A binder for this site on a TetR family transcriptional regulator had to reconcile two kinds of chemistry. The target's helices presented a nonpolar patch of leucine and isoleucine, bordered by acidic, basic and amide side chains. Covering such a patch releases water favorably, but any polar group buried along with it needs a new partner.

Target sequence: MGKKGAETRSKLIRATRSLIESQGYFGAGLNQIVQDSGAPRGSLYFHFPGGKDELVSAALTESGADIAQIIRTIEASDAPDFARKMLTLLGDQLEASDWTIGCPVAAVALDTASTNTAVRQSCSATYQLWEEAIRERLIGFGHPEPERVTTVALALIEGGLILARTHRDRRPLRQLADTIDMLI

The starting design was a two-helix minibinder of 65 residues: MEKEIKKIKEKIKSVERLLDKYKDIKKIDEDGGDSAAASSAQSMIFFLEMLLEDLKKKLEEAEER

In silico complex, binder last:
């Protein structure tokens, strides 16, 4: 694949990522992806023979890897400090986007969990990647229950983002941060 | 400790690579007219810049010890 082909593939992935972040799985239509990306009309199936689901899976994989890398880089002294920093940074990010950009995995997972096995598996793999990164952090802090608290931390962060975005208000994230020492 | 400082420096380089990636992405998507993708990239740039600032502060604190 030449440089122009790789660039076209990347534009399709990025247009898909922005649409699933803001509109979920069903809002990321193939026509809109082609229009937003500026990619040649016939190029989508050339790059993604599996169509929309392959394209969504590629977008989840790319954003998932970047987020896992971020999880590994946060400087924190213990599990509550890590979670508070994540809640604060994600809240700042959400507010800076005028409450329009959410987690790309969460919306897709909710839309597809019962109806689309391939996309559900991509969401599951992405969550597993994040769980592995969080568990590594908890083990590094010497936390006595890294497996259980990984699940609690991810659920709290994702739930907090859903509530904050829905209310367009930092309060859910602030309340989680204020309580986090009792929860993990 | 020297090990702590080395680890923080590696994290800074990792974040700088991601930040450069998203800055390039934002420019490409702006030039191509995909304003939604450019806004998504800007959101990541904002996050990464805050993270980088925190890491640099931690590096300074570690080097001063």
């Amino acid at each position: 694949m030449g440089k122009k082909g790789a660039e076209t593939r990347s534009k399709l992935i990025r247009a898909t990522r922005s649409l699933i972040e803001s509109q979920g799985y069903f809002g990321a239509g193939l026509n809109q992806i082609v229009q937003d990306s500026g990619a040649p009309r016939g190029s989508l199936y050339f790059h993604f023979p599996g169509g929309k689901d392959e394209l969504v899976s590629a977008a989840l994989t790319e954003s998932g890897a970047d987020i896992a890398q971020i999880i590994r880089t946060i400087e924190a002294s213990d599990a509550p400090d890590f979670a508070r920093k994540m809640l604060t940074l994600l809240g700042d990010q959400l507010e800076a986007s005028d409450w329009t950009i959410g987690c790309p995995v969460a919306a897709v997972a909710l839309d597809t969990a019962s109806t689309n096995t391939a996309v559900r598996q991509s969401c599951s793999a992405t969550y597993q990647l994040w769980e592995e990164a969080i568990r590594e952090r908890l083990i590094g802090f010497g936390h006595p229950e890294p497996e259980r608290v990984t699940t609690v931390a991810l659920a709290l962060i994702e739930g907090g983002l859903i509530l904050a975005r829905t209310h367009r208000d930092r309060r859910p994230l602030r309340q989680l941060a204020d309580t986090i020492d009792m929860l993990i | 400790m020297e090990k702590e400082i080395k680890k923080i420096k590696e994290k800074i380089k990792s974040v700088e690579r991601l930040l450069d990636k998203y800055k390039d992405i934002k420019k490409i998507d702006e030039d191509g007219g995909d304003s939604a993708a450019a806004s998504s990239a800007q959101s990541m740039i904002f996050f990464l810049e805050m993270l980088l600032e925190d890491l640099k502060k931690k590096l300074e604190e570690a080097e001063e010890r």

All structures and outcomes described here were computed, and none was tested by experiment. In each trial a script made one or two replacements in the best design so far, called the baseline.

## Trial 1: S43R

S43R replaced a serine in the binder's second helix that hydrogen-bonded to target Q93 and touched I101. With it in place, the binder was predicted to underperform the baseline. The arginine lay against target A96, the bonds to Q93 disappeared, and the binder shifted. The long side chain probably could not fit where serine had, and serine was retained.

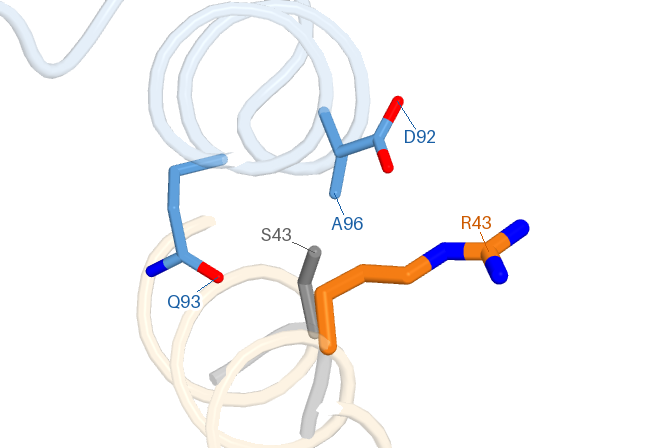
S43R near target D92, Q93 and A96, with the old binder laid onto the new pose (old side chain gray, new one orange, target residues blue). Throughout, dashed lines are the polar contacts of just the one model drawn; the description keeps to bonds found in a majority of the models.

## Trial 2: S14N/V15I

S14N/V15I enlarged two neighbors in the binder's first helix, where serine hydrogen-bonded to target Q69 and valine rested on T73. On assessment, the variant fell far below the baseline in predicted binding and was dropped. Isoleucine still met target T73, but asparagine only grazed Q69, and binder L18 and S40 also lost packing. The lost hydrogen bonding was a plausible cause, although neither replacement was tried alone.

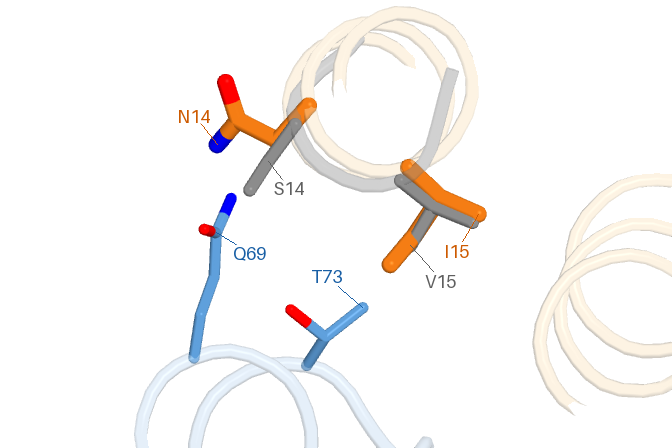
S14N/V15I beside target Q69 and T73.

## Trial 3: D34N

D34N altered the binder's connecting loop, where the aspartate lay against another acid, target D36. When it was introduced, predicted binding improved, and the variant became the baseline. Asparagine kept the contact and added a hydrogen bond to the backbone of target D36. An amide of nearly the same size probably helped by removing charge repulsion while supplying a hydrogen-bond donor.

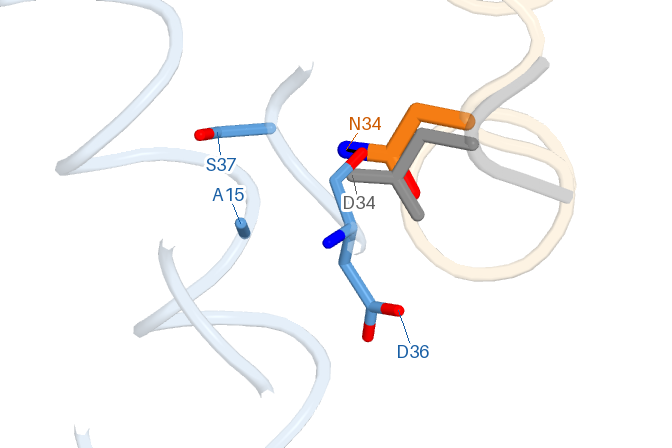
D34N with target A15, D36 and S37.

## Trial 4: Y22R/N34S

Y22R/N34S replaced the new loop asparagine, bonded to target D36, and a first-helix tyrosine that both packed against and hydrogen-bonded to target R17 and D66. Of the two designs, the baseline was by far the better predicted binder and was kept. The variant could not be placed reliably on the target, so its contacts offered no explanation. Losing the ring and bringing a positive charge near target R17 may have hurt, as may the loop replacement.

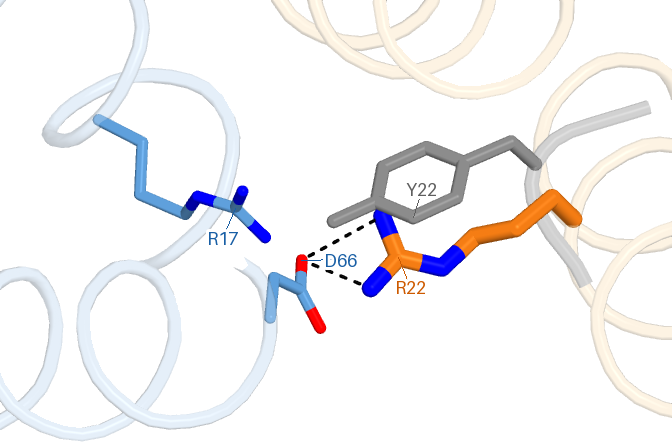
Y22R with target R17 and D66.

## Trial 5: V15Y/F47H

V15Y/F47H changed the binder valine on target T73 and a second-helix phenylalanine seated among target I70, L89, L90 and Q93. With both in place, the binder was predicted to match the baseline, which stayed unchanged. In a shifted pose, tyrosine hydrogen-bonded to target T73 and the I74 backbone, while histidine touched L89 and bonded to D92. New polar contacts may have offset the lost nonpolar packing.

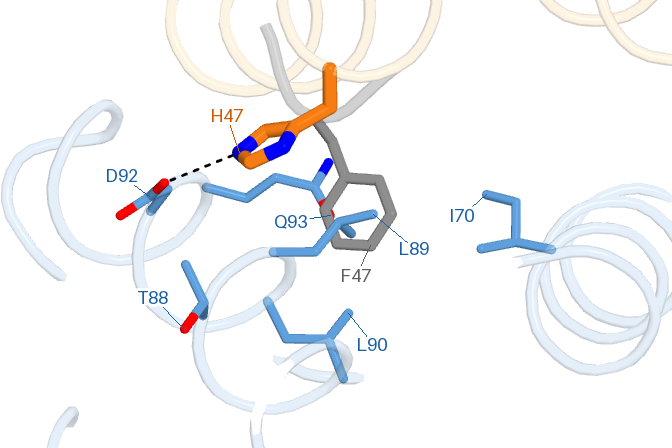
F47H among target I70, T88, L89, L90, D92 and Q93.

## Trial 6: K11N/Q42A

K11N/Q42A removed a first-helix lysine that touched target T73 and formed a salt bridge with E75, close to the positive R137. The second-helix glutamine had no steady target contact. Once assessed, the variant outperformed the baseline in predicted binding, and both replacements were carried forward. Asparagine still touched target T73 and hydrogen-bonded to E75. Relief of repulsion from R137 could explain the gain, but so could alanine's preference for helices.

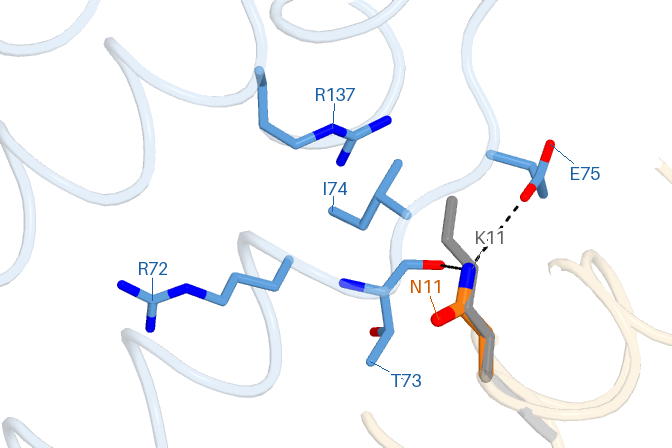
K11N with target R72, T73, I74, E75 and R137.

## Trial 7: A36K

A36K lengthened a residue early in the binder's second helix that only brushed target S18 and D36. Its introduction left predicted binding essentially unchanged, and it was not adopted. Lysine reached target L19 but formed no salt bridge. A flexible chain at the rim of the interface probably gained little from that contact.

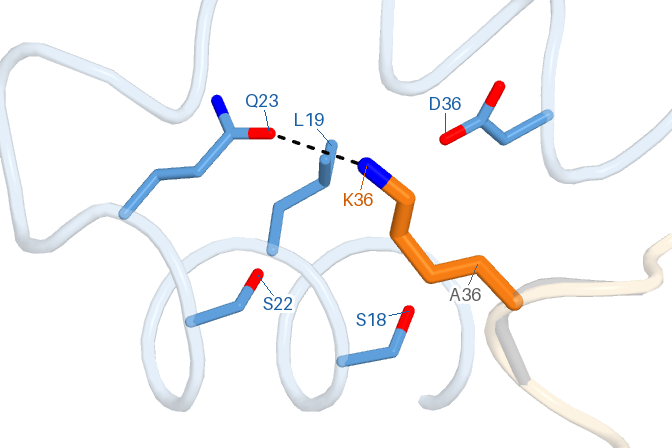
A36K near target S18, L19, S22, Q23 and D36.

## Trial 8: N34R/L55N

N34R/L55N exchanged the loop asparagine bonded to target D36 and a second-helix leucine resting on target E75. Between variant and baseline, neither emerged as the better predicted binder, so the baseline stood. Arginine touched target K11 and S37, near the positive charges of K11 and R14, while binder N55 hydrogen-bonded to the target backbone at T73 and E75. Added contacts and repulsion may have roughly cancelled.

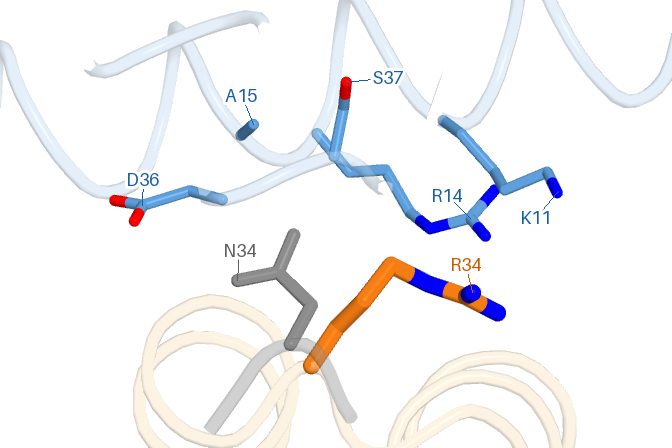
N34R with target K11, R14, A15, D36 and S37.

## Trial 9: F46M

F46M removed a second-helix ring that lay across target D92, Q93 and A96. With methionine in place, the binder was predicted to underperform the baseline, and phenylalanine stayed. Methionine reached target D92 and A96 but no longer Q93. A broad, rigid ring probably covered this helical surface better than a narrow, flexible chain.

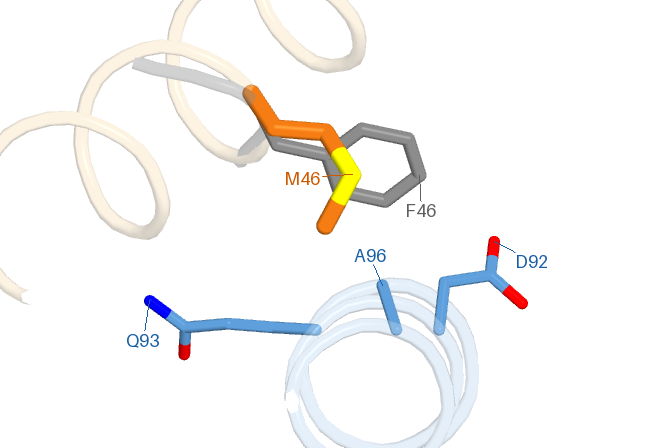
F46M against target D92, Q93 and A96.

## Trial 10: I25H/M50L

I25H/M50L replaced a first-helix isoleucine lying on target R14 and a second-helix methionine that, in this baseline, scarcely reached target L89 and D92. On assessment, the variant surpassed the baseline in predicted binding and took its place. Histidine kept the contact with target R14, and leucine settled against L89 and D92. Firmer packing by leucine was a plausible reason, though its contribution could not be separated from that of histidine.

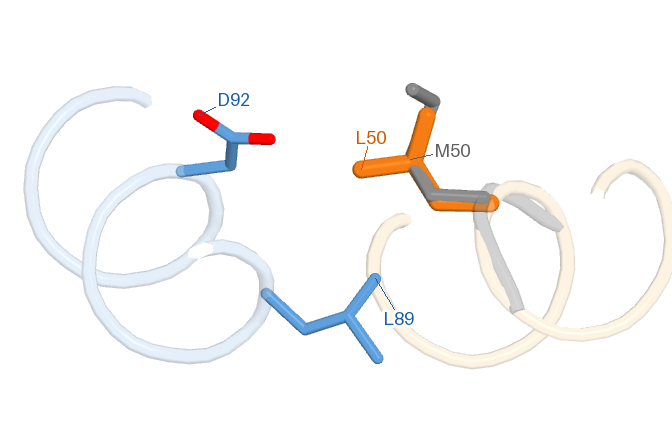
M50L beside target L89 and D92.

## Trial 11: N34R/A36P

N34R/A36P changed the loop asparagine bonded to target D36 and the nearby binder alanine that grazed target S18. When the pair was introduced, predicted binding weakened, and it was discarded. Arginine hydrogen-bonded to the backbone of target S37 but sat near the positive R14, while position 36 of the binder gained a backbone hydrogen bond with target S18. Proline may have restricted the loop's freedom to accommodate an unfavorable charge.

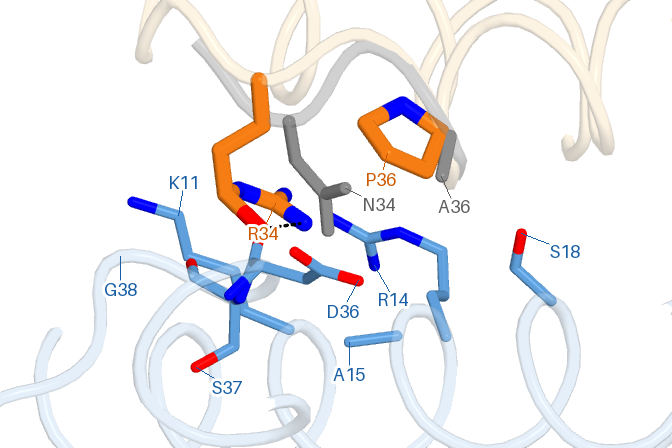
N34R/A36P with target K11, R14, A15, S18, D36, S37 and G38.

## Trial 12: L55N

L55N, this time alone, replaced the binder leucine on target E75. Of the two designs, neither was predicted to bind better, and leucine remained. Asparagine again hydrogen-bonded to the target backbone at T73 and E75, and binder L51 gained contact with target L89. The new bonds perhaps only repaid the cost of taking the amide out of water.

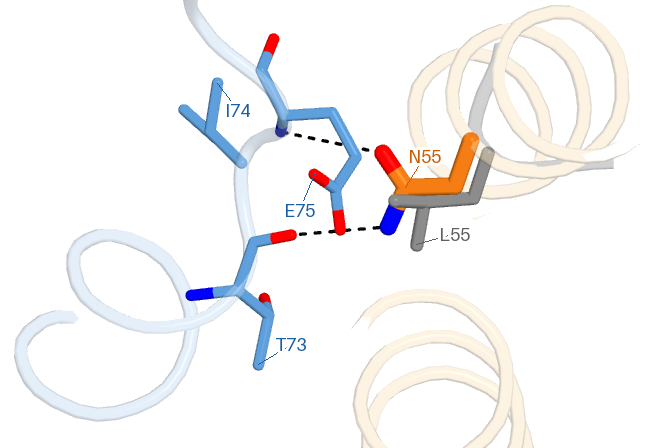
L55N beside target T73, I74 and E75.

## Trial 13: I28E/S39A

I28E/S39A altered two marginal binder residues: the isoleucine skimmed target K11 and R14, and the serine skimmed target I101. With both replacements in place, the binder was expected to match the baseline, and neither was kept. Glutamate formed a salt bridge with target R14, while alanine remained at the fringe of I101. Binder D29 already paired with that arginine, so a second acid may have had little to add.

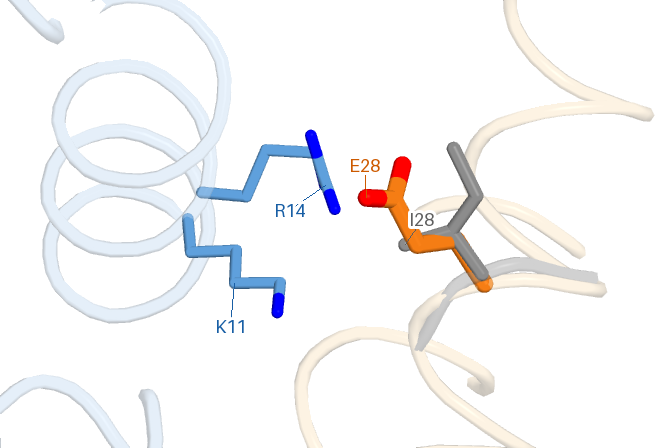
I28E near target K11 and R14.

## Trial 14: A36P/S39A

A36P/S39A changed second-helix residues in glancing contact with target S18 and I101, respectively. When assessed, the variant was predicted to perform like the baseline and was set aside. Proline only brushed target S18 and D36, and alanine hardly met I101. Both positions appeared tolerant, suggesting that proline alone did not account for the loss in trial 11.

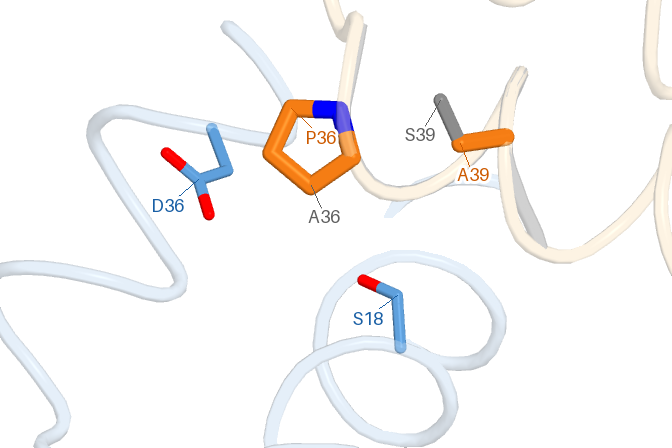
A36P/S39A with target S18 and D36.

## Trial 15: S43A/L48A

S43A/L48A trimmed two second-helix residues, the serine hydrogen-bonded to target Q93 and a leucine lying against target I70. Their introduction greatly weakened predicted binding, and the baseline was kept. Binder A43 touched target Q93 without bonding to it, binder A48 had no steady partner, and binder I8, L18 and F46 also lost contacts. Either the missing hydroxyl or the gap beside target I70, or both, could have loosened the interface.

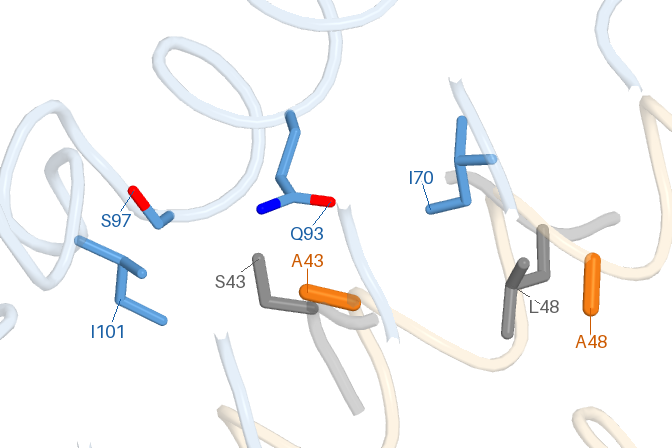
S43A/L48A with target I70, Q93, S97 and I101.

## Trial 16: N34R/L55N

N34R/L55N returned on the baseline that now carried I25H/M50L, again replacing the asparagine at target D36 and the leucine at E75. Neither variant nor baseline was the better predicted binder, so nothing was carried forward. Arginine touched target K11, D36 and S37 amid positive charge, and binder N55 repeated its bonds to the target backbone. Since L55N alone had been neutral, the arginine seemed to offer no net benefit either.

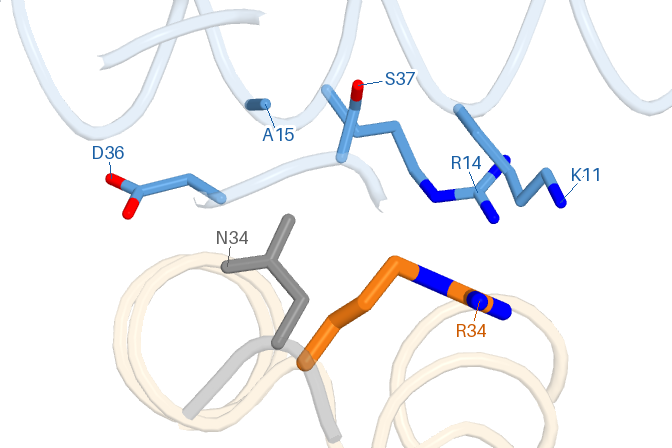
N34R among target K11, R14, A15, D36 and S37.

## Trial 17: N34R/F47L

N34R/F47L replaced the loop asparagine at target D36 and the binder phenylalanine among target I70, L89, L90 and Q93. With these in place, the binder was predicted to equal the baseline, which was retained. Arginine again lay near target K11 and R14. Leucine kept the ring's partners except L90, while binder I8 lost contact with target E75 and binder D54 lost its salt bridge to target K85. A smaller nonpolar side chain apparently covered enough of the patch.

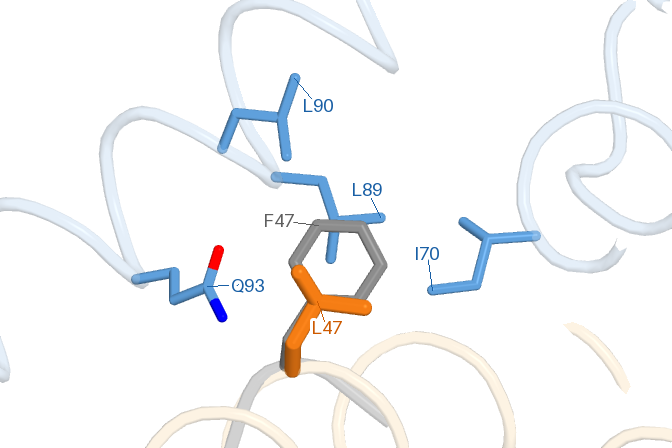
F47L against target I70, L89, L90 and Q93.

## The final design and the site's preferences

The best design came from trial 10 and carried K11N/I25H/D34N/Q42A/M50L. It was predicted to bind far better than the starting design, with a confidently modelled interface.

Final sequence: MEKEIKKIKENIKSVERLLDKYKDHKKIDEDGGNSAAASSAASMIFFLELLLEDLKKKLEEAEER

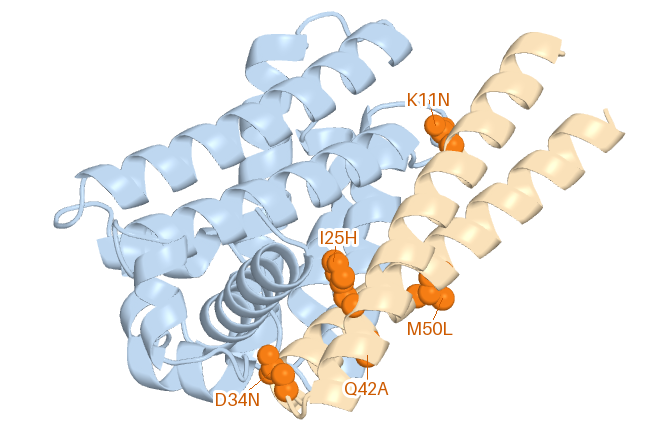
The final complex, with the target pale blue, the binder pale orange and the side chains that differ from the start as orange spheres.

The predictions favored a nonpolar face on the binder's second helix, with F47, L48, L50 and L51 covering target I70, I74, L89 and L90. Beside it, binder position 46 did better with phenylalanine than with methionine. Position 47 was more forgiving, accepting leucine or histidine in paired replacements.

Around this face, the favored binder kept closely fitted polar groups: S14 at target Q69, S43 at target Q93, and Y22 at target R17 and D66. Every trial that altered one of them lowered predicted binding, although only position 43 was changed alone. In the binder's loop, position 34 faced both acidic and basic target residues, and neutral asparagine suited it. Aspartate did worse there, and no variant with arginine brought a gain. Binder N11 with A42, and H25 with L50, were favored as pairs.

Extra contacts at binder positions 28, 36 and 55 brought no predicted improvement, even when they included a salt bridge or hydrogen bonds. The predictions thus favored keeping the nonpolar patch covered and its polar border paired, while avoiding bulk at the two bonded serines, the joint trimming of S43 and L48, and an acid facing target D36.